# A minibinder against an AsnC family transcriptional regulator

The target is a transcriptional regulator AsnC family protein from Pseudomonadota.

Target sequence: MEESGLISRYVTLLDPLQLGLSVSVFIQIRLERQVESGLEVFQEAIRGYPEVMECYLMTGDADYLIRVVVPDVQALERFIVDELSKIPGVANIRSSFALKQVKYQTALPLPVTDSSTKQRRS

Starting binder sequence: SIMKNNLKELIKISMKTAAIFGVEEFKKGGTKEEALEKYEKDAEQNKEDVRGSRDNNDIPMSDEEFEKEFNKAFQDAEKKLKEEIKKLQ

This is the structural model for those sequences.
């Protein structure tokens, strides 16, 4: 299982509110296109930020979507103004608070492989 | 309220961020007019994003108060952008 890569890792989930991490923000980032290796520079910088929980290369208007968790809005300001905006190649930043987590699921929707389950249906 | 204060801070952050990238446009060889145009475009987009956050979360800030907060933050960041461009000229 782990040798094949089917089981990728084990994690423990923590409650961010009990850790005092009360501000969650989705940030859309657009890069300049004329800078060679701009994607690699940005991705390497993002890997170094413990505040960044997720980073995705996106289709559409934004190049990246990241999710950031910080203790308060002052910490958010420092992160955006002092860190993100200074990454070479960043051209635009748009931020939205993530105020309600309606669903968060780590269990993958596993395919049904047992044909007998089809025949048990009324 | 805490939510209203957080929204006011997001307004300020969003205008400061737009001004930073306006200055970068000038540094890359843009004209002052091009830098201001980029700032204004980004600021308007950010305004609509923050309006959405207010509306979707029922934050108790009237349209009048929202416009007042944005106009002040916009003007403050625009002044800073013009000052930074003047230093570079």
């Amino acid at each position: 299982m782990e040798e094949s890569g089917l089981i990728s890792r084990y994690v423990t989930l923590l409650d961010p509110l009990q850790l005092g991490l009360s501000v969650s923000v989705f940030i859309q980032i657009r890069l300049e296109r004329q800078v060679e290796s701009g994607l690699e520079v940005f991705q390497e910088a993002i890997r170094g930020y413990p505040e960044v929980m997720e980073c995705y290369l996106m289709t559409g208007d934004a190049d990246y979507l990241i999710r950031v968790v910080v203790p308060d809005v002052q910490a958010l300001e420092r992160f955006i103004v002092d860190e993100l905006s200074k990454i070479p190649g960043v051209a635009n930043i748009r931020s939205s608070f993530a105020l309600k987590q309606v669903k968060y699921q780590t269990a993958l929707p596993l395919p049904v492989t047992d044909s007998s389950t089809k025949q048990r249906r009324s | 309220s805490i939510m209203k204060n957080n929204l006011k801070e997001l307004i300020k952050i969003s205008m400061k961020t737009a001004a930073i990238f306006g200055v970068e446009e000038f540094k890359k060889g843009g004209t002052k007019e091009e830098a201001l145009e980029k700032y204004e475009k980004d600021a308007e987009q950010n305004k609509e994003d923050v309006r959405g956050s207010r509306d979707n979360n029922d934050i108790p800030m009237s349209d009048e108060e929202f416009e007042k907060e944005f106009n002040k933050a916009f003007q403050d960041a625009e002044k800073k952008l013009k000052e930074e461009i003047k230093k570079l000229q």

Every structure and every outcome described here is computed; no experiment has tested any of them.

## Along helix 1 and across to helix 2

Trial 1 makes a single swap, E24K, in the second half of the binder's helix 1. In the starting design, E24 has no steady contact with the target. With K24 in its place, the design is more likely to bind, by the model, and the swap is carried forward. The lysine side chain now hydrogen-bonds to the backbone of target S85. Reversing the charge also changes the side chain's length, and the likely benefit is that the longer lysine reaches a polar partner that the glutamate does not.

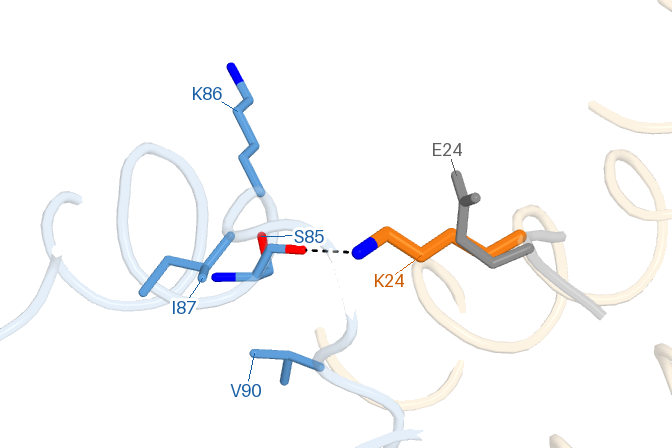
Close-up of E24K with target residues S85, K86, I87 and V90; the old side chain is gray, the new one orange and the target's residues blue. Dashes in these pictures mark polar contacts in a single prediction; the text follows the consensus of the predictions, so the two can differ.

Trial 2 combines G22A + V50Q. G22 lies on helix 1 and V50 on helix 2, and neither holds a steady contact with the target. The pair is predicted to be beneficial, so both swaps join the best design so far. A22 still touches nothing steadily, while the side chain of Q50 hydrogen-bonds to the backbone of target S95. Elsewhere, the binder's T17 now packs against target I80, and K24 gains a hydrogen bond to the backbone of I87. A polar amide can form hydrogen bonds that valine's side chain cannot, which may explain part of the gain, but the two swaps are not separated.

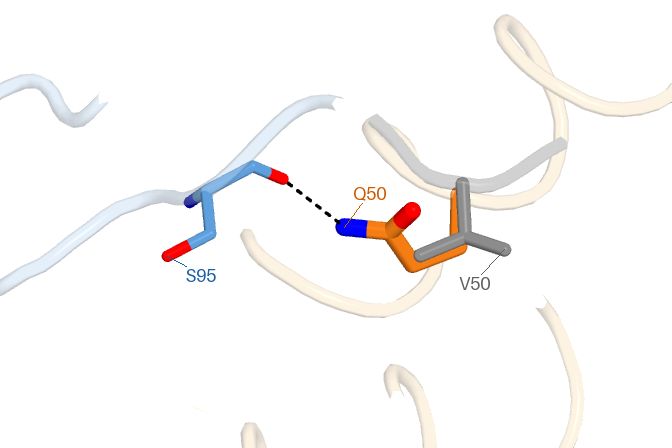
Close-up of V50Q with target residue S95.

Trial 3 stays on helix 1 with S14Q + T17V. S14 has no steady contact, whereas T17 packs against target I80 and I93. The new design is superior by the score to the best design so far and replaces it. Q14 hydrogen-bonds to the backbone of target I93 and to S95, and also packs against S95. V17 keeps only a slight touch on I80 and I93. The binder's I13 gains contact with target L76, but I20 loses V81, and K24 loses its hydrogen bonds to the backbones of I87 and V90. Glutamine's longer polar side chain probably helps by reaching the strand, though the credit is shared with T17V.

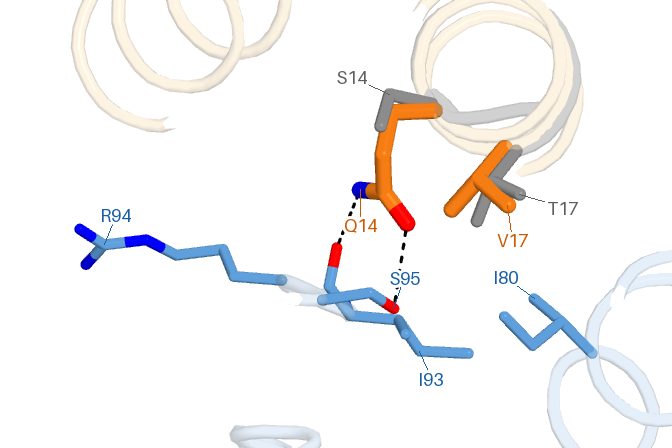
Close-up of S14Q and T17V with target residues I80, I93, R94 and S95.

## Helix 1 from end to end, with partners on helices 2 and 3

Trial 4 tests K4A + E69N, the first on helix 1 and the second on helix 3. Neither K4 nor E69 touches the target steadily. The pair is predicted to be neutral, and the best design so far stays as it is. A4 and N69 make no steady contact either, which fits the lack of any clear effect.

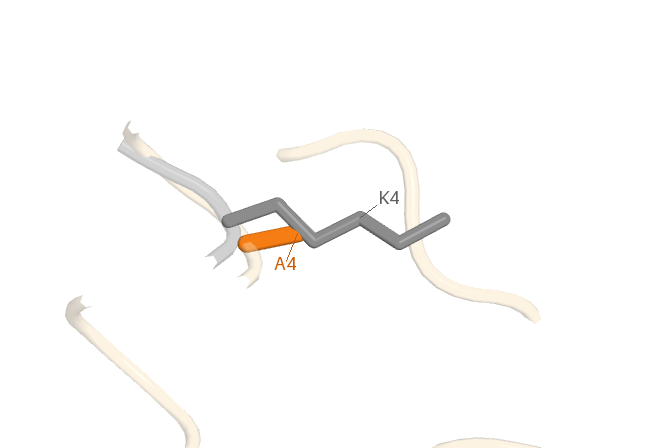
Close-up of K4A, where no target residue is close enough to be drawn.

Trial 5 pairs F21Y on helix 1 with Q45K on helix 2. F21 packs against five target residues, S85, V90, A91, N92 and I93, and Q45 packs against R94. Computed binding goes down sharply, and neither swap is kept. Y21 hydrogen-bonds to the backbone of target S85 and still packs against V90, A91 and I93, but K45 has no steady contact. Other binder residues lose contacts too: N6 with V73, Q14 its packing on S95, and Q50 its hydrogen bond to the S95 backbone. A lysine facing the positively charged R94 is a plausible cause, but the tyrosine may be equally to blame.

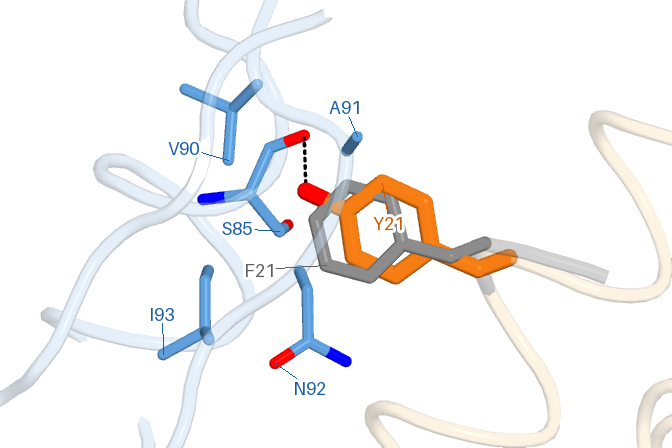
Close-up of F21Y with target residues S85, V90, A91, N92 and I93.

Trial 6 changes one residue, Q14E. Q14 hydrogen-bonds to the backbone of target I93 and to S95, and packs against S95. The glutamate version is a poorer predicted binder, so Q14 remains. E14 still packs against S95 and hydrogen-bonds to it, now including its backbone, but the bond to the I93 backbone is gone. The binder's I13 also loses L76, and its E9 comes close to target E77, a like charge. The two side chains are nearly the same size, so the added negative charge is the likely difference.

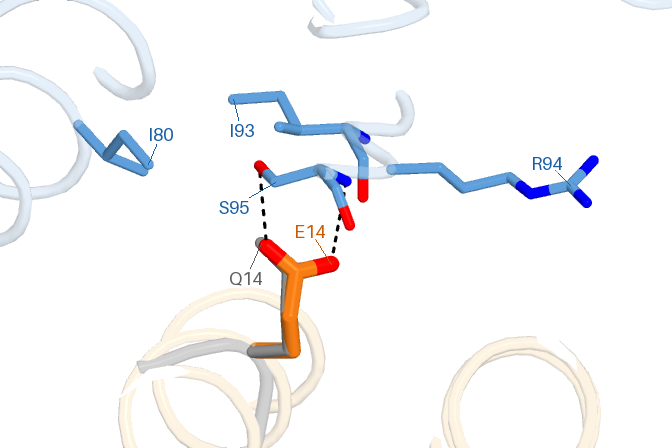
Close-up of Q14E with target residues I80, I93, R94 and S95.

Trial 7 is another single swap, E9K. E9 packs against target V73. By the model, the change makes the design neither clearly more nor clearly less likely to bind, and E9 is retained. K9 packs against V73 as well, while I13 loses its contact with L76. Both side chains have a flexible carbon chain that can lie against a valine, which may be why the reversed charge matters so little.

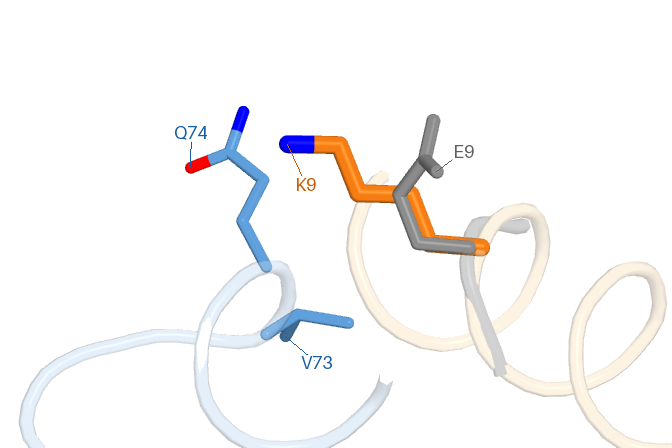
Close-up of E9K with target residues V73 and Q74.

Trial 8 puts valine at two helix 1 positions, L10V + F21V. L10 packs against target S95 and F97, and F21 against S85, V90, A91, N92 and I93. This design is far inferior by the score, and both original residues stay. V10 keeps F97 only, and V21 keeps A91 only. The binder's K16 and V17 pick up V81 and S85, but N6 loses V73, Q14 loses its packing on S95, and Q50 loses its backbone hydrogen bond there. Smaller side chains probably bury less hydrophobic surface, although the trial cannot say which position costs more.

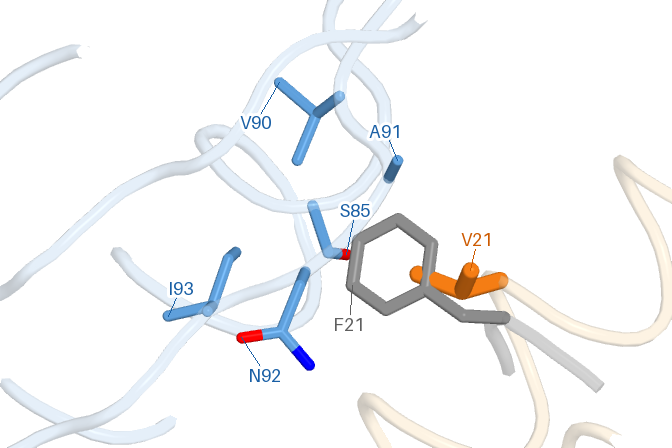
Close-up of F21V with target residues S85, V90, A91, N92 and I93.

## Helix 2, the loop after it, and the helix 1 ring

Trial 9 introduces two acids, N46D + N57D. N46, on helix 2, makes only slight contact with target I93 and R94, and N57, in the loop that follows, packs against L99. The pair is a better predicted binder than the best design so far, and both swaps are carried forward. D46 touches the target as lightly as before, and D57 loses its steady contact. Next to it, however, the binder's D58 now forms a salt bridge with target K100, while I13 loses L76. Added negative charge near the positive R94 and K100 may be favorable, but the swaps are untested apart.

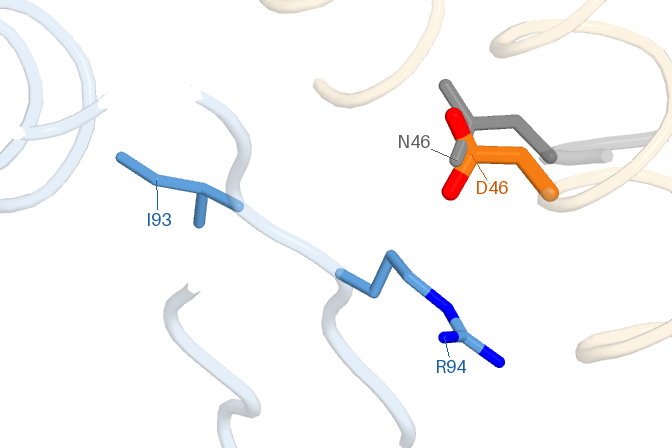
Close-up of N46D with target residues I93 and R94.

Trial 10 returns to helix 1 with E9M + F21A. E9 packs against target V73, and F21 against S85, V90, A91, N92 and I93. The result is predicted to be strongly deleterious, and the best design so far is unchanged. M9 still packs against V73, but A21 makes only slight contact with A91. New contacts from the binder's I13, K16 and V17 to target L76, V81 and I93 do not make up for this. Losing the large aromatic side chain is the likelier cause, though the pairing prevents certainty.

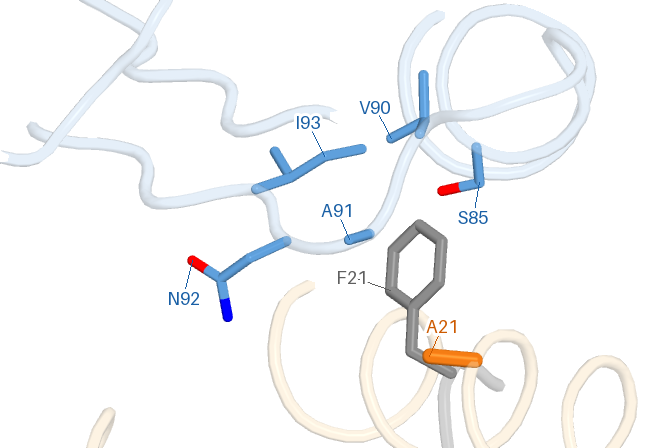
Close-up of F21A with target residues S85, V90, A91, N92 and I93.

Trial 11 joins D42E on helix 2 to D58P in the loop. D42 touches target N92 only slightly, and D58 holds the salt bridge with K100. The pair is less likely to bind, by the model, so neither swap is adopted. E42 gains a salt bridge with target R94, and I13 and V17 gain contact with L76 and I93, but P58 touches nothing steadily. Proline has no charge to offer K100, which may outweigh the gains, if D42E is not itself harmful.

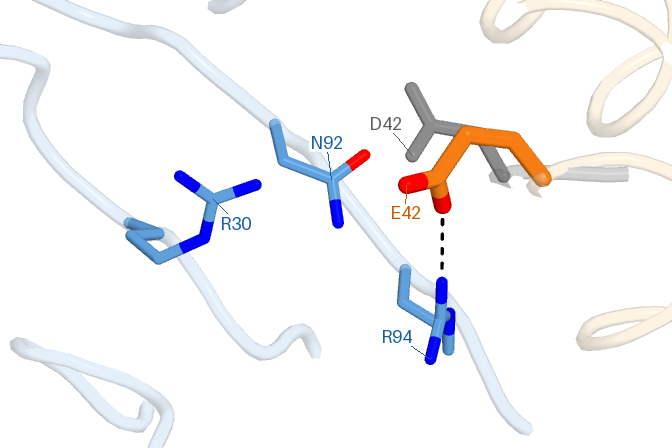
Close-up of D42E with target residues R30, N92 and R94.

Trial 12 makes neighboring swaps on helix 2, D49Y + Q50I. D49 forms a salt bridge with target R94, and the side chain of Q50 hydrogen-bonds to the backbone of S95. Computed binding falls a long way, and D49 and Q50 both stay. Y49 packs against R94 and hydrogen-bonds to S96, but I50 has no steady contact. The binder's I13, K16 and I20 gain contacts with L76, E77 and S85; Q14, Q45 and D58 lose theirs with S95, R94 and K100. Isoleucine's side chain cannot form the hydrogen bond that glutamine makes, a probable part of the cost.

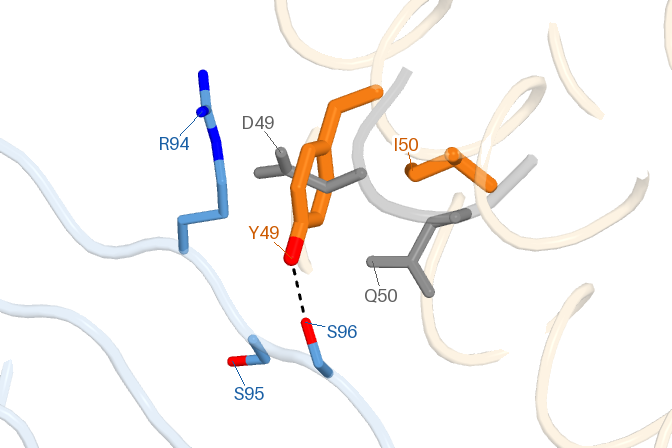
Close-up of D49Y and Q50I with target residues R94, S95 and S96.

Trial 13 stays on helix 2 with D46Q + D49M. D46 slightly touches target I93 and R94, and D49 forms the salt bridge with R94. The model sees little difference from the best design so far, which is kept. The side chain of Q46 hydrogen-bonds to the S95 backbone, and M49 packs against R94, S95 and S96. Q14 also packs against R94, and D42 hydrogen-bonds to N92, while Q45 loses R94 and Q50 loses its bond to the S95 backbone. The new packing and hydrogen bonding may offset the lost charge pair.

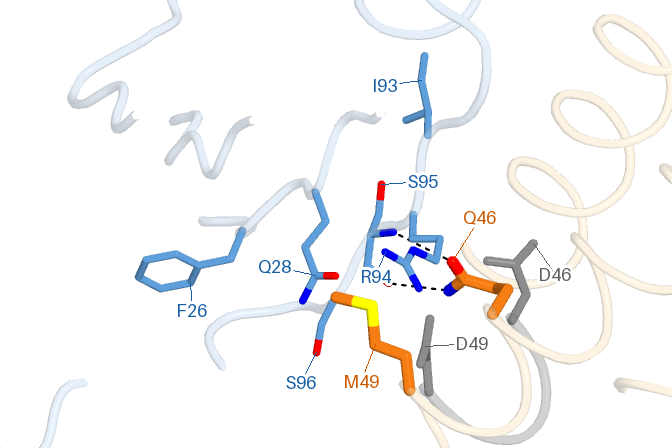
Close-up of D49M and D46Q with target residues F26, Q28, I93, R94, S95 and S96.

## The start of helix 1, with the loop and helix 2

Trial 14 tests M3F + E9L. M3 packs against target L99, and E9 against V73. The pair is predicted to be neutral and is not carried forward. F3 has no steady contact, but L9 still packs against V73. V17 gains I93, L10 loses S95, and Q14 trades its hydrogen bonds to the I93 backbone and the S95 side chain for one to the S95 backbone. Leucine, being hydrophobic, suits a valine neighbor, which may help to balance the contact lost at position 3.

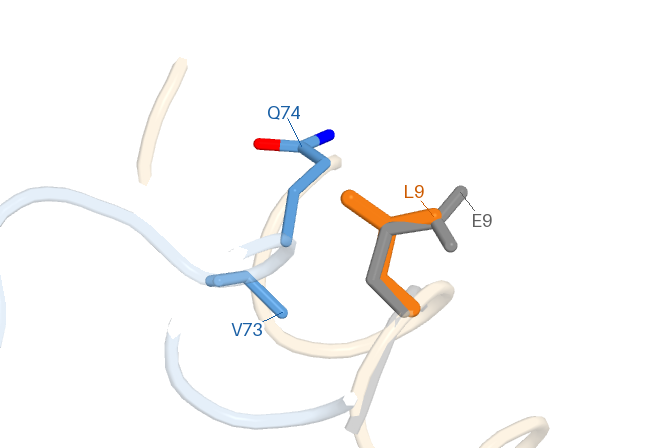
Close-up of E9L with target residues V73 and Q74.

Trial 15 combines E9I with D58K in the loop. E9 packs against target V73, and D58 forms the salt bridge with K100. The design is a far poorer predicted binder, so both original residues remain. I9 keeps V73, but K58 has no steady contact. The binder's K12 gains a salt bridge with E77, and I13 and K16 gain L76 and V81; N6 loses V73, and Q14 loses its contacts with S95. Placing lysine near the like-charged K100 is a probable cause, though E9I is not cleared.

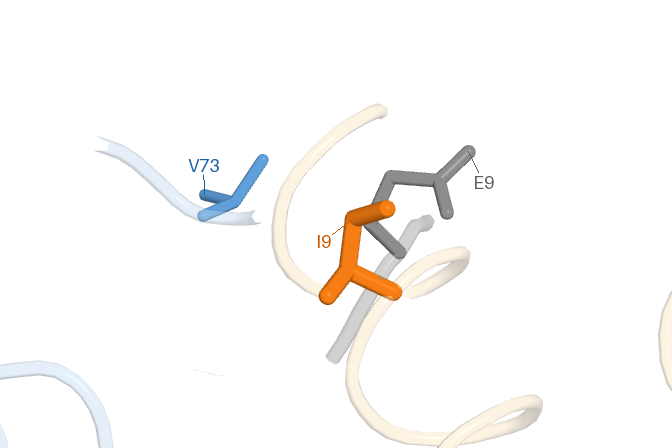
Close-up of E9I with target residue V73.

Trial 16 pairs N6L on helix 1 with D49W on helix 2. N6 packs against target V73 and F97, and D49 forms the salt bridge with R94. The outcome is predicted to be strongly deleterious, and neither swap is kept. L6 retains F97 but not V73, and W49 packs against R94. I20 and D57 gain S85 and L99, while Q14, Q45 and Q50 lose contacts with S95, R94 and the S95 backbone. Tryptophan's bulk may fit poorly here, but the contacts do not settle which swap does the damage.

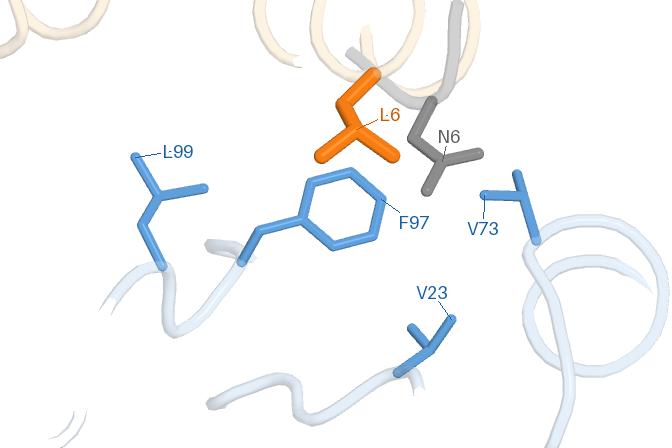
Close-up of N6L with target residues V23, V73, F97 and L99.

## The assembled interface

The overall best is the design from trial 9, which carries S14Q, T17V, G22A, E24K, N46D, V50Q and N57D. It is a far better predicted binder than the starting design.

Final binder sequence: SIMKNNLKELIKIQMKVAAIFAVKEFKKGGTKEEALEKYEKDAEQDKEDQRGSRDNDDIPMSDEEFEKEFNKAFQDAEKKLKEEIKKLQ

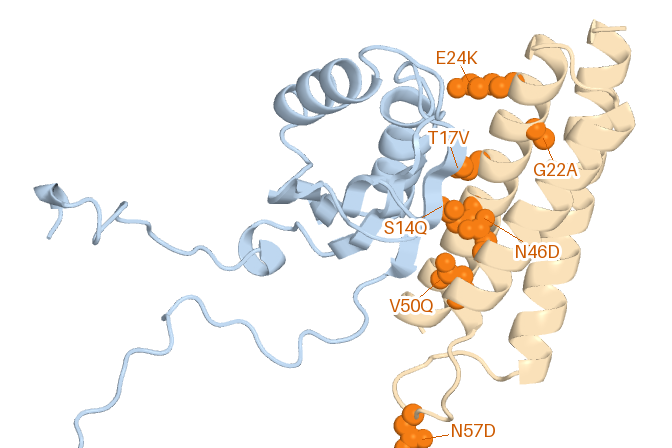
The whole final complex, with the target pale blue, the binder pale orange and the side chains that differ from the start shown as orange spheres.

## What this target wants from a binder

The predictions favor a helix 1 that presents a hydrophobic face with polar side chains at chosen points. Position 21 carries the most contacts and favors phenylalanine against target S85 and V90 to I93: tyrosine, valine and alanine all come with large predicted losses, though always beside another swap. Leucine at position 10 suits S95 and F97, with valine doubtful for the same reason. Position 14 favors a long, neutral, polar side chain, since glutamate alone is predicted to be worse than glutamine. Lysine at 24 is favored over glutamate, also on the evidence of a single swap.

On helix 2, glutamine at 50 appears to suit the S95 backbone better than valine or isoleucine. Aspartate at 49 pairs with R94; methionine seems tolerable there alongside D46Q, while tyrosine and tryptophan appear only in designs with large predicted losses. In the loop, an acid at 58 matches K100, and proline or lysine is best avoided, again with the doubt of paired swaps.

Position 9 looks more forgiving: lysine alone is predicted to be neutral, and every residue tried there still packs against V73. Overall, the predictions advise against trimming the ring at 21, adding negative charge at 14, or placing positive charge near R94 and K100.